The target is a STAS domain-containing protein from Streptomycetaceae, and the binder is a 64-residue minibinder.

Target sequence (possibly one domain of the full protein): MFLVTARVPARALTAGEALDDRIRRVVTSEDRLEHLHLSLAADGDAQLVLFLGHVDAARTEEAAVLLVARALRPSPATTAIVWEPAVPLPLAMERLGLVPADRELPSQDPDSP

Starting binder sequence: PSEEDRKAERFERSNPGPIAIFDRMGVDAIREMVKDRPDLLLLAKAQASAYLEYKRVKAARAAQ

Predicted starting complex, target first:
């Protein structure tokens, strides 16, 4: 299973229809969609993460691009989507930024003489 | 077994490390962290979201 990340510009998003609802409406079993996560940035861009059950990164990236292109049709805005390389599961928790207090480097003592 | 159940099972098999860490944190702590930390990495939020969906499905199954 792989994760594929996309940033979808706000101008590509359809008013009154959530992108995740559009994706679920067009998905088929061949896409192998396991989960999706949608987060809206402050500027209105969508941050999308797709969990796809393909065997390698290349197939995953292709499937993700085709799925989102179907979800956004007839919009030409699919060319403005910024894709990141697919990453395999599982991910280490330190790489996710959810883990221990030492993920922040100890700062210099701010009240030091 | 529903498709949702099969997805939860695949998630469990594919993510033993993340699940162990999330189980130690607890669902309530994860919900608050995702809600209150807009600066968290996108992949961290996405995997936390997938874990919360997995737990929801498992809880619903256990109630049957």
């Amino acid at each position: 299973m792989f994760l594929v990340t996309a940033r979808v510009p706000a101008r590509a998003l359809t008013a009154g229809e959530a992108l995740d609802d559009r994706i679920r409406r067009v998905v088929t079993s061949e896409d192998r969609l396991e989960h999706l996560h949608l987060s809206l940035a402050a500027d209105g861009d969508a941050q999308l993460v797709l969990f796809l059950g393909h065997v390698d990164a290349a197939r995953t990236e292709e499937a993700a691009v085709l799925l989102v292109a179907r979800a956004l049709r007839p919009s030409p805005a699919t060319t403005a989507i910024v894709w990141e390389p697919a990453v395999p599961l599982p991910l280490a928790m330190e790489r996710l930024g959810l883990v221990p207090a030492d993920r922040e480097l100890p700062s210099q003592d701010p009240d030091s003489p | 077994p529903s498709e949702e159940d099969r997805k939860a099972e695949r998630f469990e098999r594919s993510n033993p490390g993340p699940i162990a860490i999330f189980d130690r944190m607890g669902v309530d702590a994860i919900r608050e962290m995702v809600k209150d930390r807009p600066d968290l990495l996108l992949l961290a939020k996405a995997q936390a979201s997938a874990y919360l969906e997995y737990k929801r499905v498992k809880a619903a199954r256990a109630a049957q």

Everything below is computed rather than measured: a structure prediction model supplied the poses, and its score for the interface, not a lab experiment, decided how each variant compared.

The first variant carried three substitutions: arginine in place of Lys7, phenylalanine in place of Gln47 and arginine in place of Ala50. In the starting design, Lys7, on the binder's first helix, made a side-chain hydrogen bond to the backbone of the target's Leu33 and packed on the target's Glu34. Gln47 and Ala50 both sit on the binder's fourth helix. Gln47 lay against the target's Leu89 and Leu96, while Ala50 touched His35 and Phe51 on the target's strands. The variant scored above the starting design, so all three substitutions were carried forward. Phe47 now reached Phe51, Leu89, Met93, Leu96 and Leu98. Arg50 kept its neighbors and added a salt bridge with Glu34, along with a hydrogen bond from its own backbone to His35. Arg7 still packed on Glu34 but lost the bond to Leu33. A likely reason for the gain is that phenylalanine offers a large hydrophobic surface to a hydrophobic patch where glutamine was polar, though the three changes were not separated.

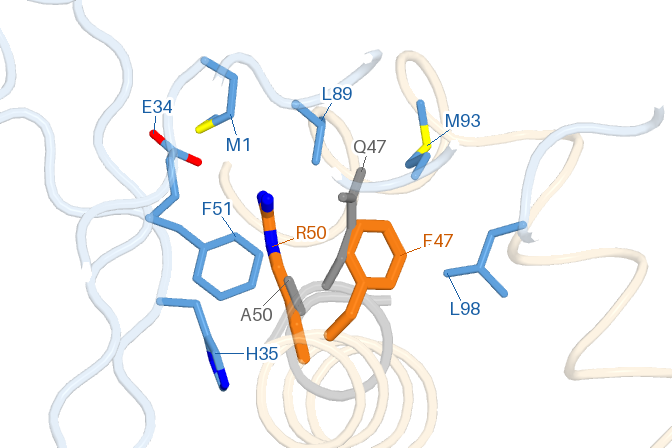
Phenylalanine in place of Gln47 and arginine in place of Ala50, with the old side chains in gray, the new ones in orange and target residues including Glu34, His35, Leu89 and Met93 in blue. Only one of the repeated predictions is pictured each time, with dashes for its possible hydrogen bonds; the discussion ignores those that don't recur across predictions.

The next variant put methionine in place of Phe22, isoleucine in place of Ala46 and lysine in place of Phe47. Phe22, on the second helix, rested on the target's Leu98. Ala46 sat against His37, Val49 and Phe51 of the target, and Phe47 held the broad hydrophobic patch just described. This combination scored far below the running best, which stayed unchanged. The model gave no placement it trusted, so there are no new contacts to read. Lysine's positive charge would probably be a poor match for the hydrophobic residues around position 47, but the trial can't say which substitution did the harm.

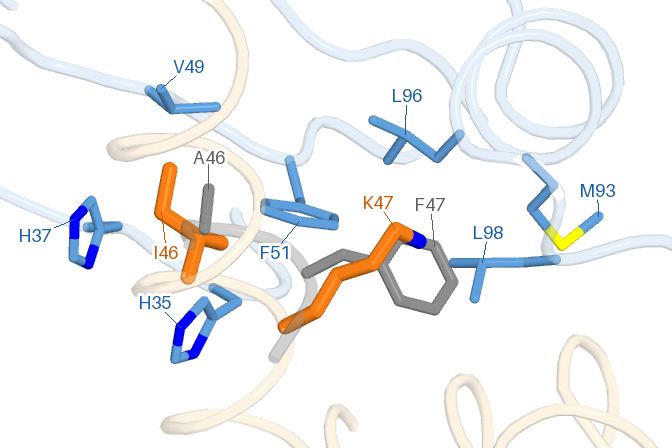
Lysine in place of Phe47 and isoleucine in place of Ala46, laid onto the earlier design's pose, near the target's His37, Val49, Phe51 and Met93.

Another trio followed: asparagine in place of Pro18, alanine in place of Leu43 and histidine in place of Ser49. Pro18, on the second helix, packed on the target's Met93 and Leu98. On the fourth helix, Leu43 covered Val49 and Leu96, and Ser49 hydrogen-bonded to His35 and His37. The score fell far below that of the running best, and the three substitutions were dropped. Again the predicted pose was too uncertain to interpret. Alanine offers much less hydrophobic surface than leucine, which may have contributed, but no single change can be blamed.

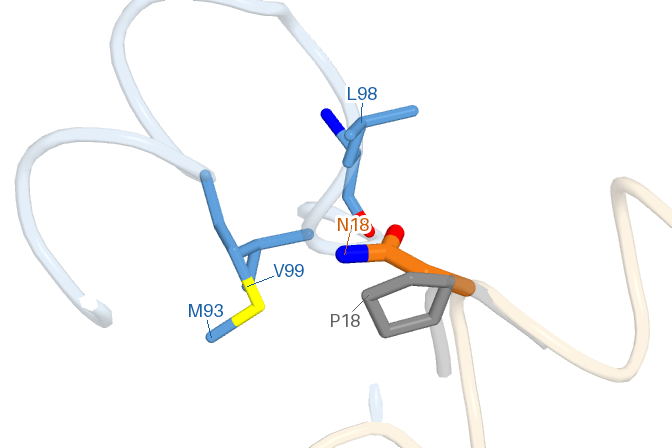
Asparagine in place of Pro18, laid onto the earlier design's pose, near the target's Met93, Leu98 and Val99.

Four substitutions came next: leucine in place of Arg7, phenylalanine in place of Leu42, glycine in place of Ala44 and valine in place of Phe47. Arg7 packed on the target's Glu34, Leu42 on Gln47 and Val49, and Phe47 on its hydrophobic patch. Ala44 made only light contact with Leu96. Far below the running best is where this variant scored, so none of the four was kept. Its binding pose could not be predicted with confidence. One plausible factor is that leucine at position 7 takes a positive charge away from the neighborhood of the acidic Glu34, but the effects remain tangled.

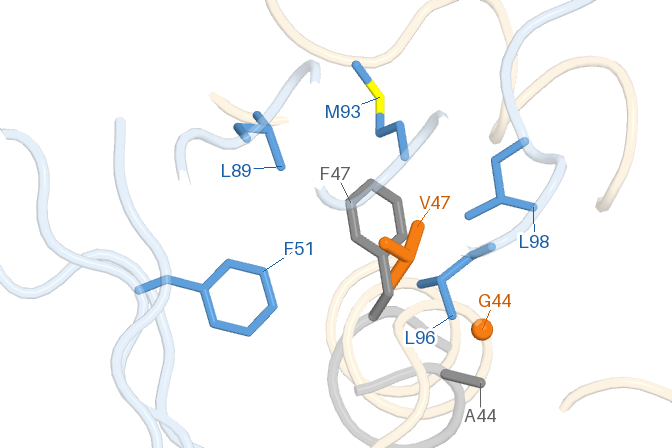
Valine in place of Phe47 and glycine in place of Ala44, laid onto the earlier design's pose, near the target's Phe51, Leu89, Met93 and Leu96.

A single substitution was then tried: valine in place of Ala46, the small residue resting on the target's His37, Val49 and Phe51. This variant scored far below the running best, and alanine stayed. Since nothing else had changed, the drop belongs to this substitution. No reliable pose emerged to show the cause. Valine is bulkier than alanine, so the likeliest explanation is that there is little spare room here.

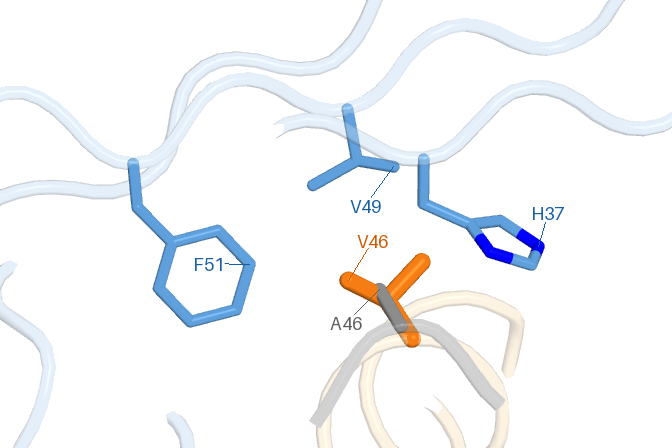
Valine in place of Ala46, near the target's His37, Val49 and Phe51.

The following variant combined leucine in place of Arg7, isoleucine in place of Asn15 and histidine in place of Phe47. Arg7 and Phe47 had the contacts already described, while Asn15, in a loop after the first helix, only grazed the target's Leu89 and Met93. With these changes the design scored far below the running best, which was retained. The model did not commit to a pose. Histidine is more polar than phenylalanine and may suit the hydrophobic patch less well, though the other two substitutions could also have mattered.

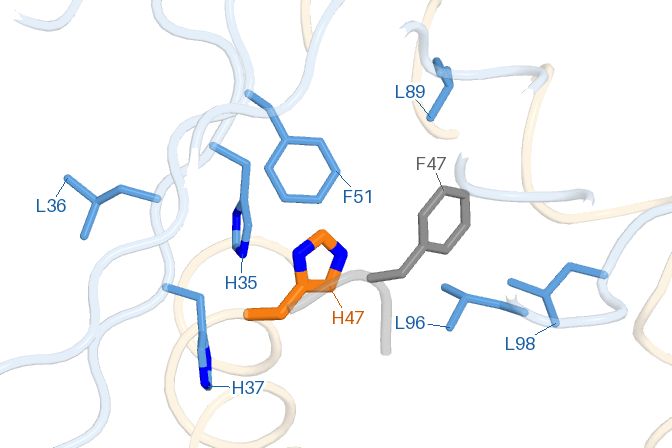
Histidine in place of Phe47, laid onto the earlier design's pose, near the target's Phe51, Leu89, Leu96 and Leu98.

Histidine also featured in a single-substitution variant, this time in place of Arg10 on the first helix. Arg10 formed a salt bridge with the target's Glu34. The variant scored below the running best, a plain loss rather than a large one, and arginine was kept. The new pose was not dependable enough to describe. Histidine is often uncharged near neutral pH, so a weaker attraction to Glu34 is a reasonable inference.

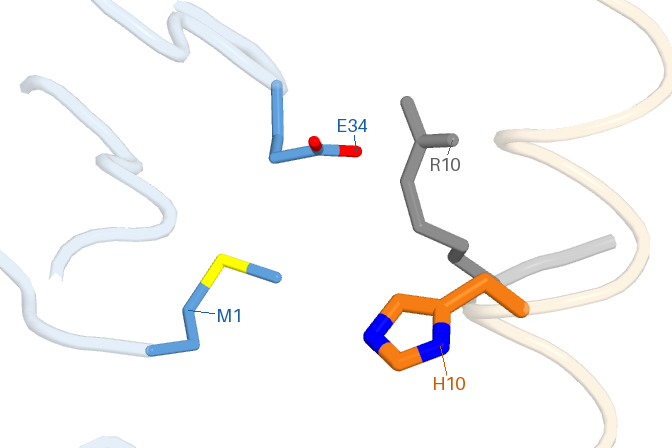
Histidine in place of Arg10, near the target's Met1 and Glu34.

Position 47 was then changed alone, with leucine in place of Phe47, the residue touching the target's Phe51, Leu89, Met93, Leu96 and Leu98. The result scored far above the running best, and leucine was carried forward. Leu47 kept only Phe51, Met93 and Leu96. Elsewhere, Leu40 picked up Leu96, and Leu43 exchanged Val49 for Ala92, while Arg50 lost its salt bridge with Glu34. Leucine is still hydrophobic, which fits the surroundings, but the contacts don't explain why it should do so much better than phenylalanine.

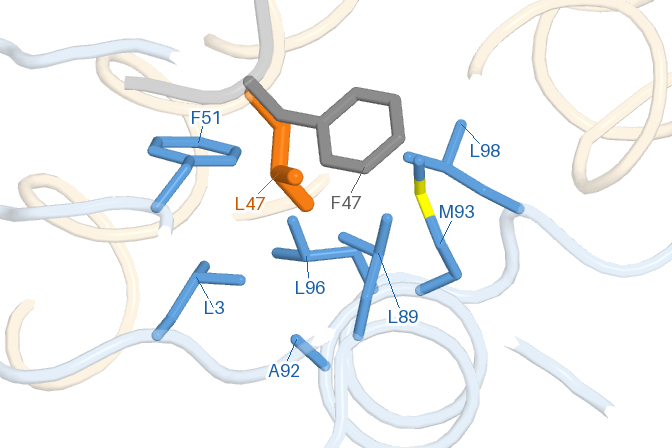
Leucine in place of Phe47, near the target's Phe51, Leu89, Met93, Leu96 and Leu98.

With Leu47 in place, glycine was substituted for Arg50. The arginine packed on the target's His35 and Phe51, and its backbone hydrogen-bonded to His35. This variant scored far below the running best, so Arg50 remained. The backbone bond survived, but the packing disappeared. Phe22 also lost Leu98, and Glu53 lost a hydrogen bond to His35. Glycine has no side chain to cover the target's strands, which probably accounts for at least part of the drop.

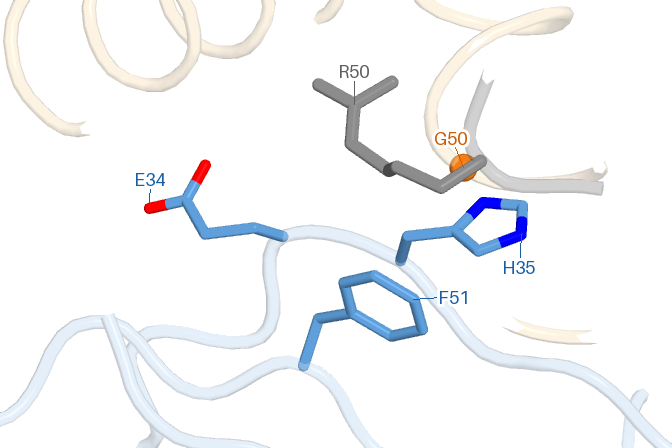
Glycine in place of Arg50, near the target's Glu34, His35 and Phe51.

Four substitutions were made together in the next variant: isoleucine in place of Pro18, glutamate in place of Lys45, phenylalanine in place of Leu47 and tryptophan in place of Glu53. Pro18 packed on the target's Met93 and Leu98, and Leu47 on Phe51, Met93 and Leu96. Lys45 made slight contact with His37, while Glu53 both packed on and hydrogen-bonded to His35. The combination scored above the running best, and all four changes were carried forward. Phe47 now spanned Leu3, Phe51, Leu89, Ala92, Met93, Leu96 and Leu98. Ile18 kept Met93 only, Glu45 packed on His37, and Trp53 packed on His35 without the hydrogen bond. The Arg7 side chain gained a hydrogen bond to the backbone of Glu34. The wider hydrophobic contact made by Phe47 may have helped, but the credit can't be divided among the four.

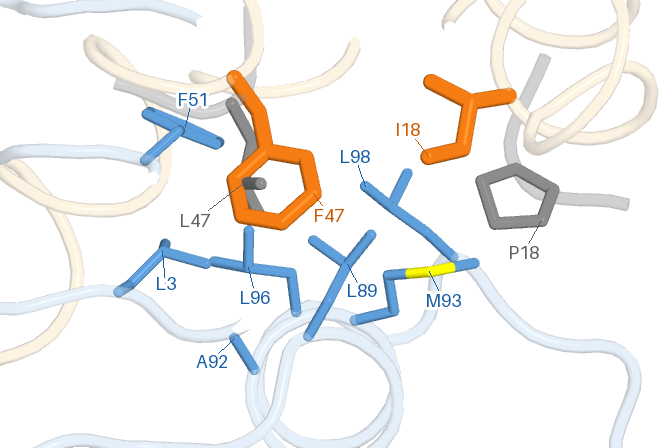
Phenylalanine in place of Leu47 and isoleucine in place of Pro18, near the target's Leu3, Leu89, Ala92, Met93 and Leu98.

Another group of four put threonine in place of Ile18, asparagine in place of Ile21, tyrosine in place of Arg50 and tryptophan in place of Tyr51. Ile18 packed on the target's Met93 and Ile21 on Leu98. Arg50 covered Met1, His35 and Phe51 and made its backbone bond to His35, while Tyr51 had no lasting contact with the target. Measured against the running best, the variant scored far below, and the substitutions were discarded. Thr18 hardly met Met93. Asn21 stayed on Leu98 and gained a side-chain hydrogen bond to the backbone of Val99. Tyr50 kept the backbone bond but lost Met1, and Trp51 found no steady partner. Swapping two hydrophobic isoleucines for polar residues may have weakened the fit, but the trial doesn't isolate that effect.

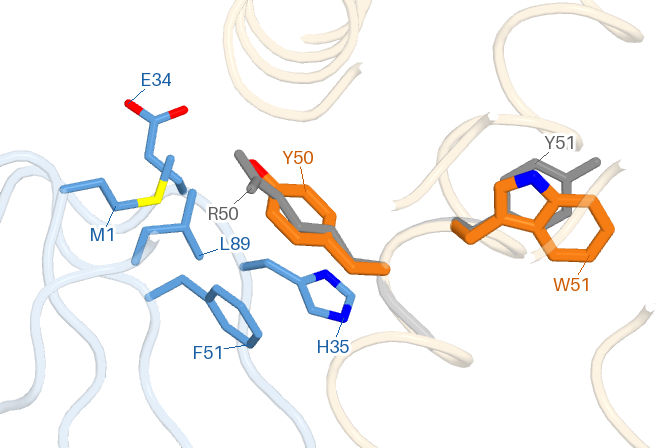
Tyrosine in place of Arg50 and tryptophan in place of Tyr51, near the target's Met1, Glu34, His35 and Phe51.

Methionine in place of Leu43 was tested by itself. The leucine packed on the target's Ala92 and Leu96. This variant scored level with the running best, so Leu43 was retained. Met43 touched the same two residues. Both side chains are hydrophobic and similar in size, which probably explains why the exchange made so little difference.

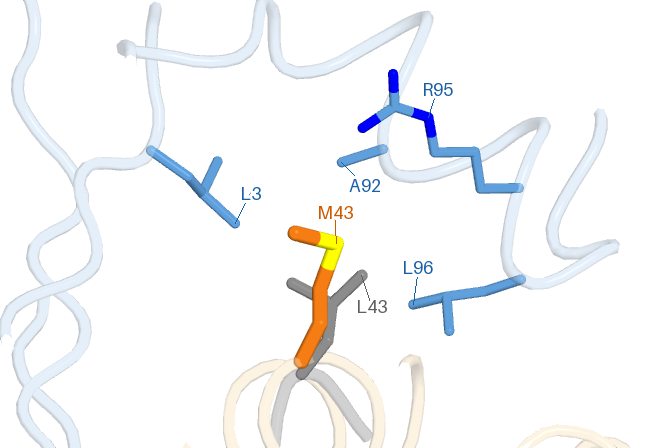
Methionine in place of Leu43, near the target's Ala92, Arg95 and Leu96.

Next came lysine in place of Arg7, glutamine in place of Phe47 and glycine in place of Arg50. Arg7 packed on the target's Glu34 and hydrogen-bonded to its backbone, Phe47 covered seven target residues, and Arg50 spanned Met1, His35 and Phe51. Together the changes scored far below the running best, and none was adopted. The model offered no trustworthy pose. Glycine at position 50 had already scored far below when tried alone beside Leu47, so the lost side chain is a likely contributor here, but not a proven one.

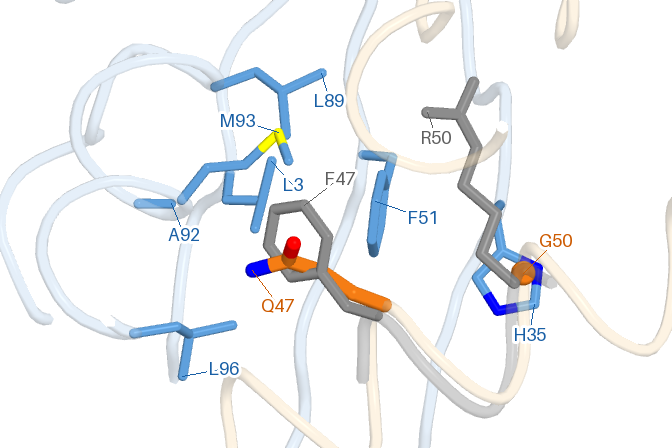
Glutamine in place of Phe47 and glycine in place of Arg50, near the target's Leu3, His35, Phe51, Leu89 and Met93.

Position 10 was revisited with glutamate in place of Arg10, the partner of the target's Glu34 in a salt bridge. The variant scored below the running best, again a plain loss, and Arg10 stayed. Glu10 had no steady contact with the target. Ile18 and Met33 gained contact with Leu98, and Leu40 with Leu96, while Ile30 let go of Leu98. Two negative charges repel, so glutamate facing Glu34 is the probable problem.

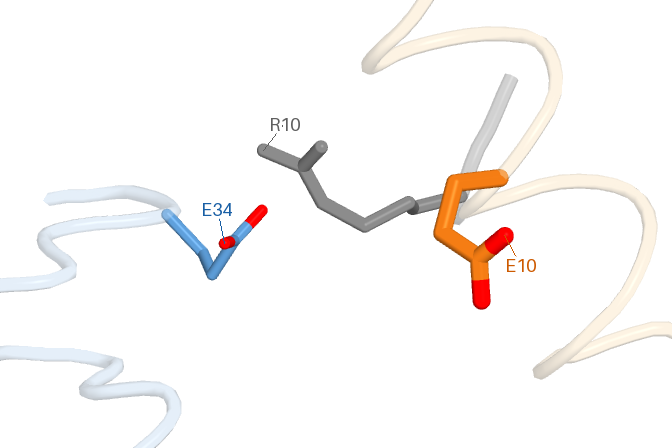
Glutamate in place of Arg10, near the target's Glu34.

Tyrosine in place of Phe47 was a narrower test, since the two side chains differ only by a hydroxyl group. Phe47 touched Leu3, Phe51, Leu89, Ala92, Met93, Leu96 and Leu98 of the target. The variant scored far below the running best, and phenylalanine was kept. Tyr47 held on to Phe51, Leu89, Met93 and Leu96 but lost the other three. Glu45 also lost His37. The added polar group probably sits poorly among so many hydrophobic neighbors.

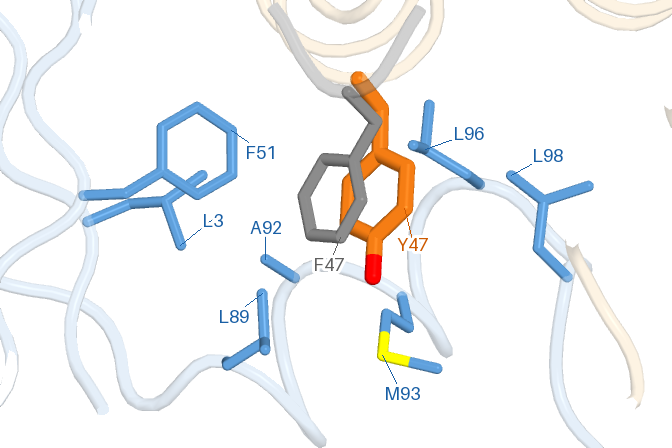
Tyrosine in place of Phe47, near the target's Leu3, Phe51, Leu89, Ala92, Met93 and Leu98.

Valine in place of Ala46 was then repeated, now beside the newer substitutions. The alanine still packed on the target's His37, Val49 and Phe51. Once more the variant scored far below the running best, leaving Ala46 in place. This time there was a pose to inspect: Val46 touched the same three residues, while Ile30 lost Leu98 and Glu45 lost His37. Those small losses hardly explain so large a drop. Crowding by the bulkier side chain remains a plausible inference.

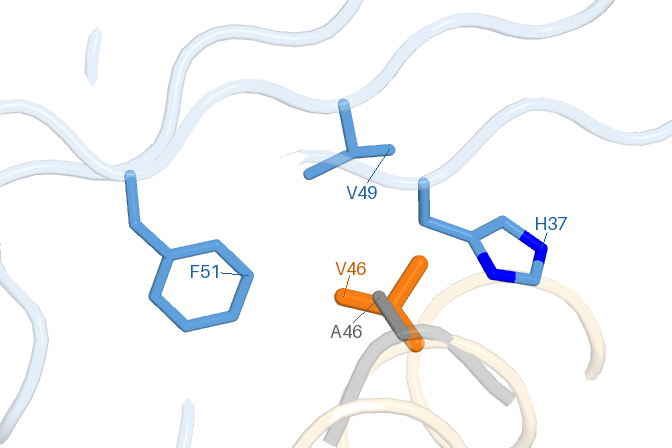
Valine in place of Ala46 in the later design, near the target's His37, Val49 and Phe51.

The best design overall was therefore the one combining arginine at positions 7 and 50, isoleucine at 18, glutamate at 45, phenylalanine at 47 and tryptophan at 53. It scored far above the starting design, and the model was confident in its predicted interface.

Final binder sequence: PSEEDRRAERFERSNPGIIAIFDRMGVDAIREMVKDRPDLLLLAEAFASRYLWYKRVKAARAAQ

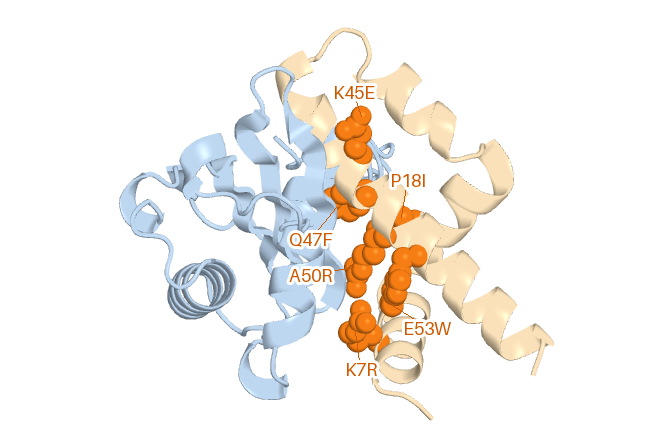
The whole final complex, with the target in pale blue, the binder in pale orange and the side chains that differ from the start shown as orange spheres.

For this target, the predictions favor a binder whose fourth helix carries most of the interface. Position 47 needs a hydrophobic side chain for the patch around the target's Phe51, Met93 and Leu96. Phenylalanine and leucine both served in leading designs, while tyrosine alone cost a great deal. Lysine, histidine, glutamine and valine appeared there only in mixed variants that scored far below. Position 46 should stay small: valine failed twice by itself. Position 43 accepts leucine or methionine.

Position 50 favors arginine, whose side chain covers His35 and Phe51, and glycine is best avoided. On the first helix, position 10 calls for a positive charge opposite Glu34, since both histidine and glutamate lowered the score. Arginine at position 7 also sits well beside Glu34, though its replacements were never tested alone. Isoleucine at 18, glutamate at 45 and tryptophan at 53 belong to the best design, but they arrived together with Phe47, so their separate value remains open.